Single substitutions in a nanobody designed against Cas2

The starting design was a 116-residue nanobody (VHH) modelled against the CRISPR-associated endoribonuclease Cas2 from an unclassified Quinella, with its CDR loops set on a mostly helical face of the target. Nothing was measured, and all structures and binding effects here are computational predictions.

Target sequence (possibly one domain of the protein): MRYIICYDIPDDKTRGNIVNYLEGFAWRVQYSVFSCRLDRAQAALVWKDLLAISDATEGNSVLMVPLCKACEKNLQLSAKPLEVEKGFLVV

Starting nanobody: EVQLVESGGGLVQAGGSLGLSCSASGLEFSDSASGWYRQAPGKQREFVARIFVFGVKQYADTVKGRFTISRDNAKNTVYLQMNSLKPEDTAVYYCSSLDFVHETYWGQGTLVTVSS

In silico complex, binder last:
């Protein structure tokens, strides 16, 4: 299943740690938005890591959005993604 | 009670290799991000390497290409393979773990000395 991962993290160090983590397996769509394909077990592991990195302090948030294939095909982006993933957001 | 025990430290000549291991009790590395930090005399503790629950690995720029972190979930052990060692790598190396309640656990450390 495709997942869209978004974050809102004011602290530069914590935000950098999230980016470095996601760049290990995901494609950057926007500055704070990543996309990847994960099965259900993998998504649970990723969520655990994201919670550990973000350190649920005031002002930190991370969002994981699962997309079915039909929903994925209806995604719209007004510009090209920062990183091109084969078969995603590319006509 | 969480315990992290490092082993494998010692004296090695520059250009040599050394493998560190960290065994855990009271937590599972399959459920916790874990890694290695080091502290040289007179300096602050610095990040060396980390392995996440999902398996993503991260390295400090100063060790990239020379050090490799790995994990064996069956043995509940995290490893640091250190190659092409430099005198600047001389430090006490600490195993660390971060569980889902955001607590950081530390081992007692193992000394690595790299002679020129």
């Amino acid at each position: 299943m495709r997942y869209i991962i978004c974050y809102d993290i004011p602290d530069d160090k914590t935000r950098g740690n999230i980016v470095n983590y996601l760049e290990g397996f995901a494609w950057r769509v926007q500055y704070s938005v990543f996309s990847c394909r994960l099965d259900r077990a993998q998504a649970a592991l990723v969520w655990k890591d994201l919670l550990a990195i973000s350190d649920a302090t005031e002002g930190n948030s991370v969002l994981m959005v699962p997309l079915c294939k039909a929903c994925e095909k209806n995604l719209q982006l007004s510009a090209k993604p920062l990183e091109v993933e084969k078969g995603f957001l590319v006509v | 009670e969480v315990q992290l025990v490092e082993s494998g430290g010692g004296l090695v000549q520059a250009g040599g290799s050394l493998g560190l291991s960290c065994s855990a009790s009271g937590l599972e590395f399959s459920d916790s991000a874990s890694g290695w930090y080091r502290q040289a005399p007179g300096k602050q503790r610095e990040f060396v390497a980390r392995i996440f629950v999902f398996g993503v690995k991260q390295y400090a720029d100063t060790v990239k290409g020379r050090f490799t972190i790995s994990r064996d979930n069956a043995k509940n052990t995290v490893y640091l393979q250190m190659n092409s060692l430099k005198p600047e790598d001389t430090a006490v190396y600490y195993c660390s773990s971060l569980d889902f309640v955001h607590e950081t656990y530390w081992g007692q450390g193992t000394l690595v000395t790299v002679s020129s």

Residues are numbered sequentially along each chain, not by an antibody scheme. CDR2 supplied most of the interface: binder F52, V53, F54 and V56 covered a largely nonpolar patch around target Y21, F25, L45, V46 and I53, and the backbone at V53 and F54 hydrogen-bonded to target D49. In CDR1, binder D31 paired with target K48. In CDR3, binder L98 and H102 rested on target A52, with H102 also reaching L51 and D55. Each trial was built on, and compared with, the best design so far, called the incumbent.

Trial 1. D31Y replaced the CDR1 aspartate that formed a salt bridge with target K48. The result was a large predicted loss, and the variant could not be placed reliably on the target. Tyrosine has no negative charge to offer the lysine, which probably contributed.

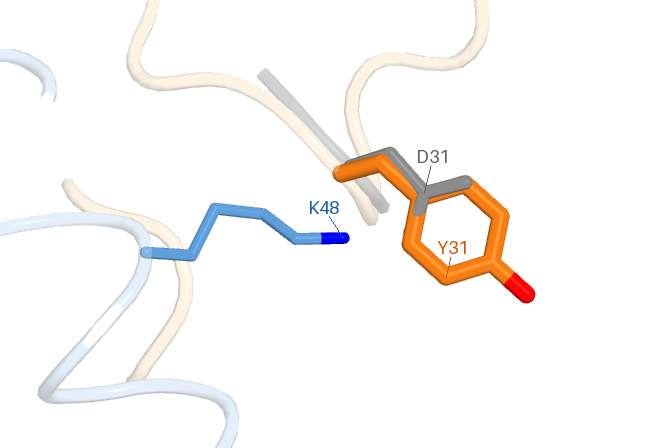
D31Y laid onto the incumbent's pose near target K48, with the old side chain gray, the new one orange and target residues blue. Only one of the repeated predictions is pictured each time, with dashes for its possible hydrogen bonds; some don't hold up in repeat predictions, and the text doesn't count them.

Trial 2. D31W put tryptophan in place of the same partner of target K48. Computed binding went down. W31 lay against K48 and made a backbone hydrogen bond with it, while binder H102 lost its hydrogen bond to the backbone of target L51. A ring can rest along the aliphatic part of a lysine, but this apparently did not compensate for the missing charge pair.

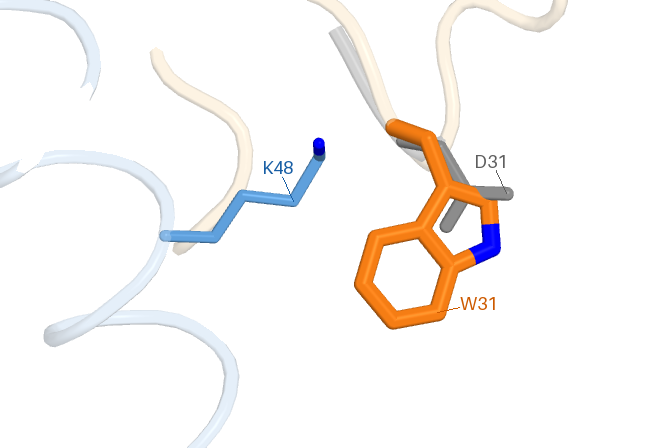
D31W beside target K48.

Trial 3. F54I changed the CDR2 phenylalanine that sat among target F25, L38, Q42, L45 and V46, its backbone bonded to D49. The substitution was predicted to be strongly deleterious, and no dependable binding geometry emerged. Isoleucine is also hydrophobic, so the pocket seemed to need more than a nonpolar group, perhaps the reach and flat shape of the ring.

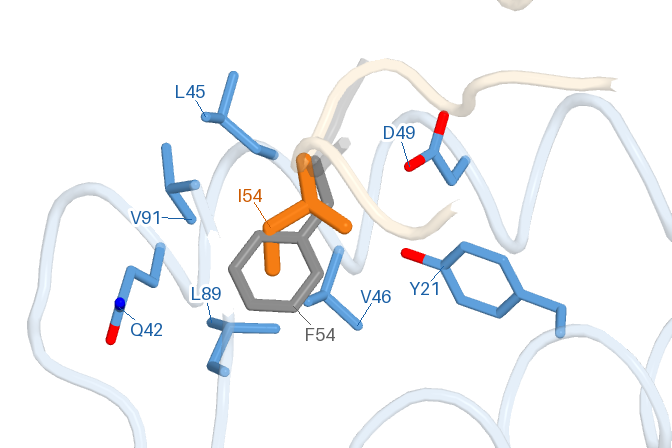
F54I with target Y21, Q42, L45, V46 and D49 among the residues drawn.

Trial 4. A33F enlarged a CDR1 alanine that had no consistent contact with the target. It was expected to reduce affinity sharply. F33 reached target A52, but binder H102 lost both its hydrogen bond to the target L51 backbone and its contact with D55. The new ring may have crowded a spot that CDR3 already occupied, trading established interactions for a small nonpolar contact.

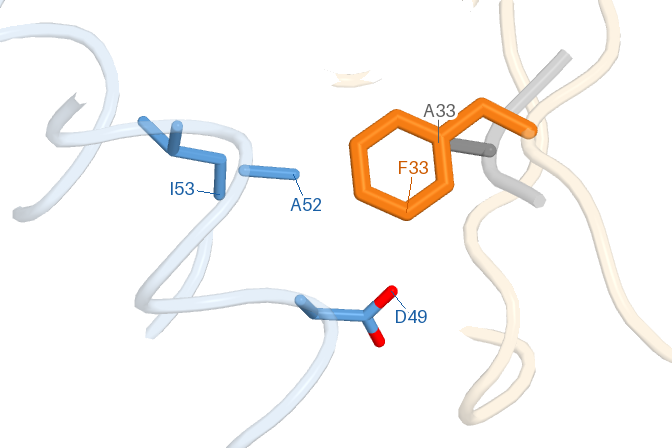
A33F near target D49, A52 and I53.

Trial 5. F52I exchanged the CDR2 ring lying on target Y21, D49 and I53 for a branched aliphatic group. Computed binding fell steeply, and the modelled complex was too uncertain to interpret. A shorter side chain without an aromatic face probably could not span the surface from Y21 to I53.

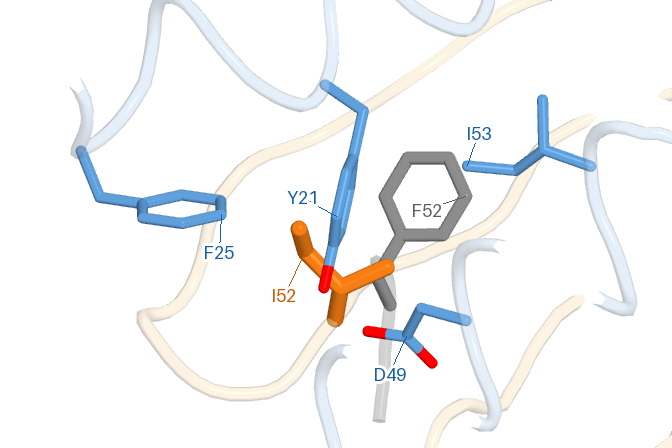
F52I with target Y21, F25, D49 and I53.

Trial 6. V56W introduced the largest side chain at a CDR2 position where valine touched target Y21 and F25. A large loss was predicted, with no credible placement of the nanobody. The rigid indole may have been too bulky to fit beside those target rings.

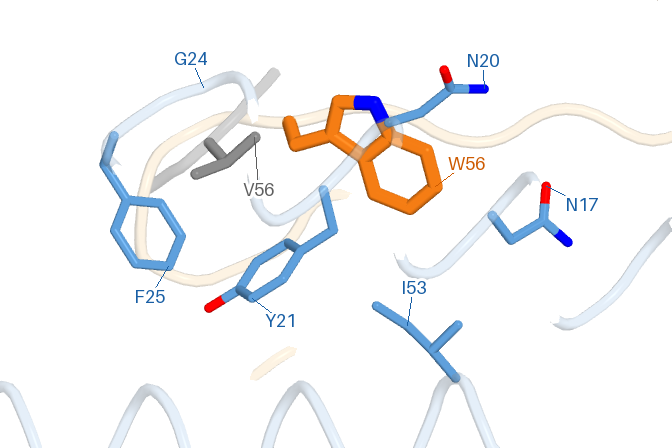
V56W with target N20, Y21, G24 and F25 among the residues drawn.

Trial 7. F54T placed a small hydroxyl-bearing residue where the binder's phenylalanine contacted target F25, L38, Q42, L45 and V46. This was predicted to be deleterious, though less so than isoleucine. T54 hydrogen-bonded to target Y21 and D49, packed against L45, V46 and D49, and kept the backbone bond, but it did not reach F25, L38 or Q42. Binder V53 also stopped packing against target D49, as did binder H102 against target A52. The new polar bonds may have partly offset an underfilled pocket, an option that isoleucine lacked.

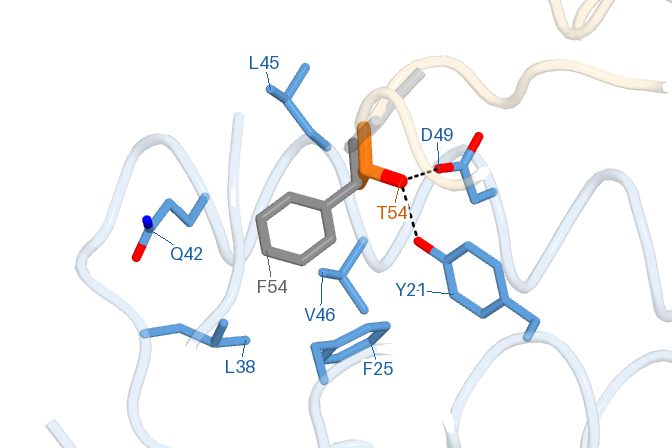
F54T amid target Y21, F25, L38, Q42, L45, V46 and D49.

Trial 8. V56S swapped the valine resting on target Y21 and F25 for a small polar residue. The substitution was expected to reduce affinity greatly, and the variant had no well-defined position on the target. Serine presumably offered too little nonpolar surface to cover the aromatic patch.

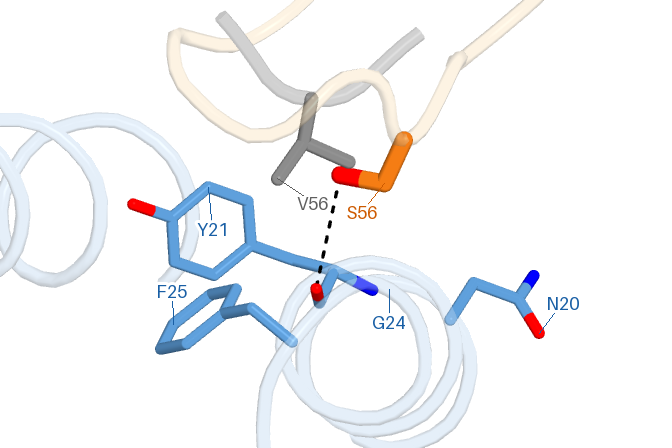
V56S near target N20, Y21, G24 and F25.

Trial 9. F54H kept a flat ring in the pocket lined by target F25, L38, Q42, L45 and V46, but made it smaller and polar. Computed binding dropped sharply, leaving no trustworthy contacts to examine. Burying the imidazole nitrogens is costly unless they find partners, and histidine may have been unable to make the bonds that threonine did.

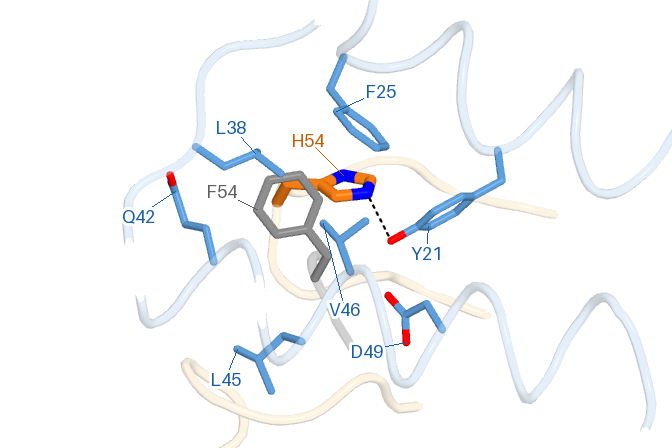
F54H with target Y21, F25, L38, Q42, L45, V46 and D49.

Trial 10. H102L altered the CDR3 histidine that hydrogen-bonded to the backbone of target L51 and lay against A52 and D55. The predicted loss was large, and the complex was not modelled with confidence. A leucine side chain cannot form hydrogen bonds and is a poor neighbour for an aspartate, so this edge of the site probably favored a polar group.

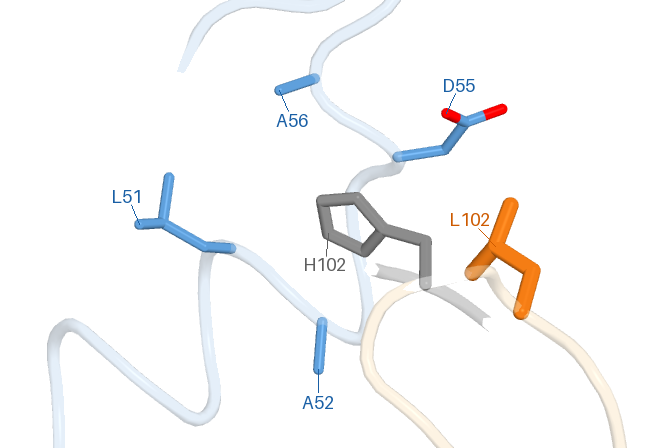
H102L next to target L51, A52, D55 and A56.

Trial 11. F52W enlarged the aromatic group that contacted target Y21, D49 and I53. It was predicted to be beneficial, and the variant became the incumbent. W52 touched the same target residues, while binder F100 in CDR3 gained a contact with target K48. The broader ring probably covered this surface more fully, consistent with the loss predicted for isoleucine, although a small adjustment involving CDR3 may also have helped.

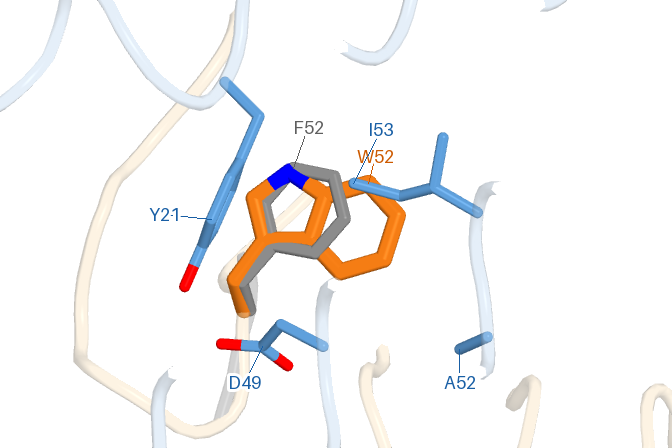
F52W with target Y21, D49, A52 and I53.

Trial 12. F54H was tested with W52 now in place, replacing the phenylalanine that still contacted target F25, L38, Q42, L45 and V46. A large predicted loss followed, again without a reliable model of the complex. The larger ring at binder position 52 apparently did not make up for a polar ring in the neighbouring pocket.

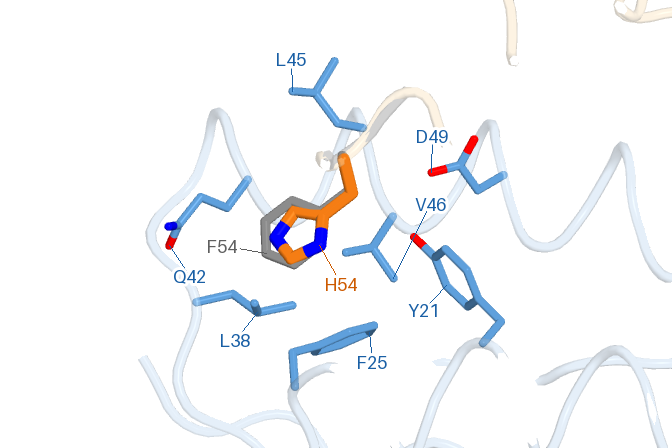
F54H in the W52 background, with target Y21, F25, L38, Q42, L45, V46 and D49.

Trial 13. V56G removed the side chain of a valine that, in this incumbent, touched target G24 as well as Y21 and F25. The change was predicted to be highly deleterious, and the nanobody found no convincing placement. Like serine, glycine would leave the patch uncovered, and its flexibility may also have loosened CDR2.

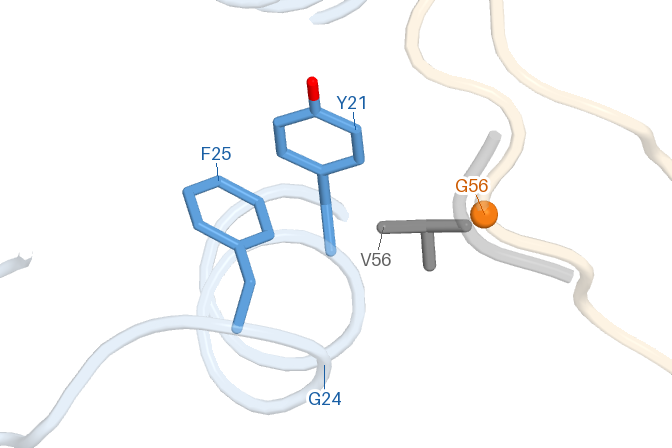
V56G beside target Y21, G24 and F25.

Trial 14. D31W was added to the W52 design, in which the binder's aspartate still paired with target K48. The substitution was expected to reduce affinity. W31 made a backbone hydrogen bond with K48 and packed against both K48 and target L45. This time no interaction was lost elsewhere, which pointed to the missing salt bridge as the likely cost in both tryptophan variants.

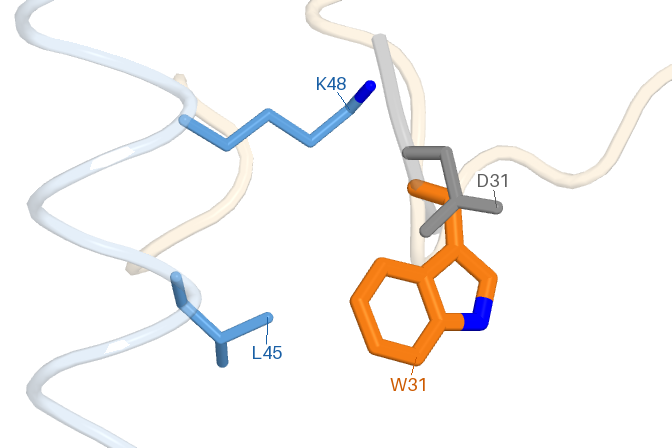
D31W in the W52 background, with target L45 and K48.

Trial 15. F54K put a flexible, positively charged side chain where the binder's ring met target F25, L38, Q42, L45 and V46. Computed binding went down greatly, and the binding geometry was left unresolved. Although the acidic target D49 lay nearby, the lysine probably faced burying its charge in a mostly nonpolar pocket that it could not fill as the ring had.

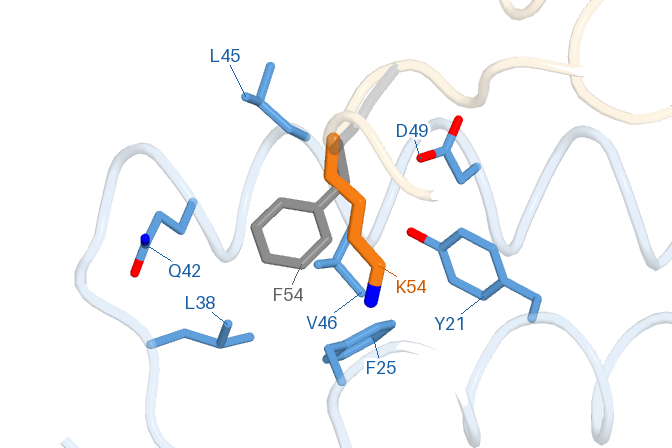
F54K laid onto the incumbent's pose, with target Y21, F25, L38, Q42, L45, V46 and D49.

Trial 16. V56L lengthened the aliphatic side chain that lay on target Y21, G24 and F25. This gave a predicted gain, and the design carrying F52W/V56L became the incumbent. L56 contacted Y21 and G24 but no longer F25. Binder V53 gained a contact with target K48, while binder H102 stopped packing against target A52. These exchanges did not by themselves explain the gain. Leucine may have fitted better over the space left by the target's glycine, supplying nonpolar surface that serine and glycine lacked without the bulk of tryptophan.

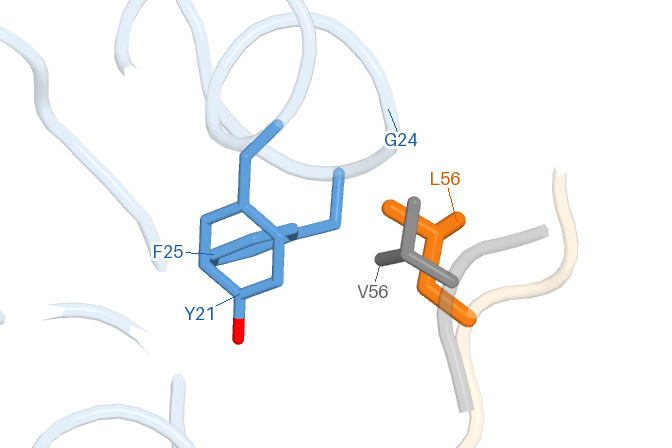
V56L with target Y21, G24 and F25.

Trial 17. F54H was made in the design carrying W52 and L56, where the phenylalanine retained its contacts with target F25, L38, Q42, L45 and V46. It was expected to reduce affinity severely, and no dependable complex was obtained. The same result in each background suggested that the pocket itself disfavored histidine, whichever of these neighbours flanked it.

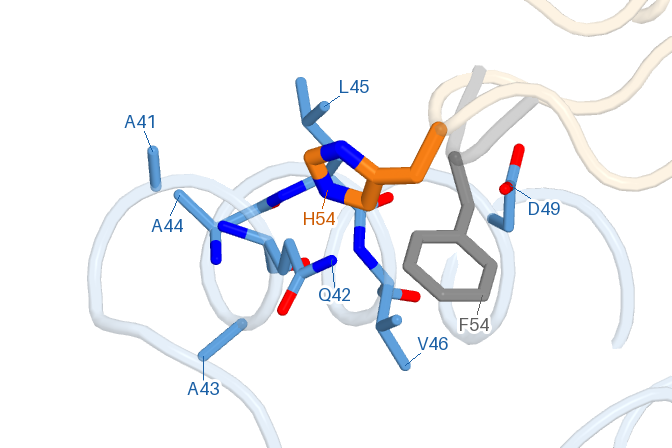
F54H laid onto the incumbent's pose, with target Q42, L45, V46 and D49 among the residues drawn.

Trial 18. D31Y was applied to the same incumbent, replacing the aspartate in the salt bridge with target K48. The outcome was a large predicted loss, with the nanobody's position uncertain. Both aromatic replacements had thus fared worse than aspartate each time, in keeping with a need for the charge. The contacts did not explain why tyrosine fared worse than tryptophan.

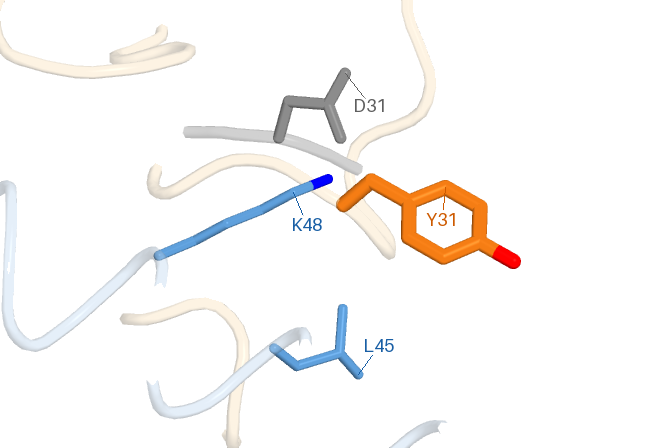
D31Y in the W52 and L56 background, near target L45 and K48.

The best design overall was the incumbent from trial 16, carrying F52W/V56L. Its predicted binding was far better than that of the starting design, although its interface was modelled with only moderate confidence.

Final nanobody: EVQLVESGGGLVQAGGSLGLSCSASGLEFSDSASGWYRQAPGKQREFVARIWVFGLKQYADTVKGRFTISRDNAKNTVYLQMNSLKPEDTAVYYCSSLDFVHETYWGQGTLVTVSS

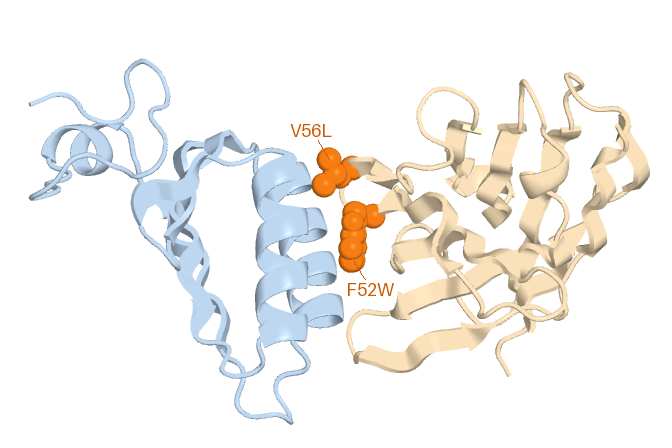
The whole final complex, with the target pale blue, the binder pale orange and the substituted side chains W52 and L56 as orange spheres.

For this target, the predictions favored an interface carried by hydrophobic side chains in CDR2, each matched to its site. Binder position 54 did best with phenylalanine in the pocket formed by target F25, L38, Q42, L45 and V46. Position 52 favored a broad aromatic ring across target Y21, D49 and I53, with tryptophan ahead of phenylalanine. Position 56 favored a medium aliphatic group over target Y21 and G24, with leucine ahead of valine. The backbone hydrogen bonds from binder positions 53 and 54 to target D49 persisted in the final model.

Around this core, the predictions favored keeping the polar partners: an aspartate at binder position 31 for target K48, and a histidine at 102, which in the final model touched target D55 and hydrogen-bonded to the backbone of A52 rather than L51. Binder V53, L98 and F100 added nonpolar contacts but were never varied, so their preferences remained unknown. The predictions argued against smaller, polar or charged replacements at binder position 54, isoleucine at 52, and either very small residues or tryptophan at 56. They also disfavored a bulky ring at 33, and giving up the charge at 31 or the hydrogen bond at 102 for extra nonpolar surface.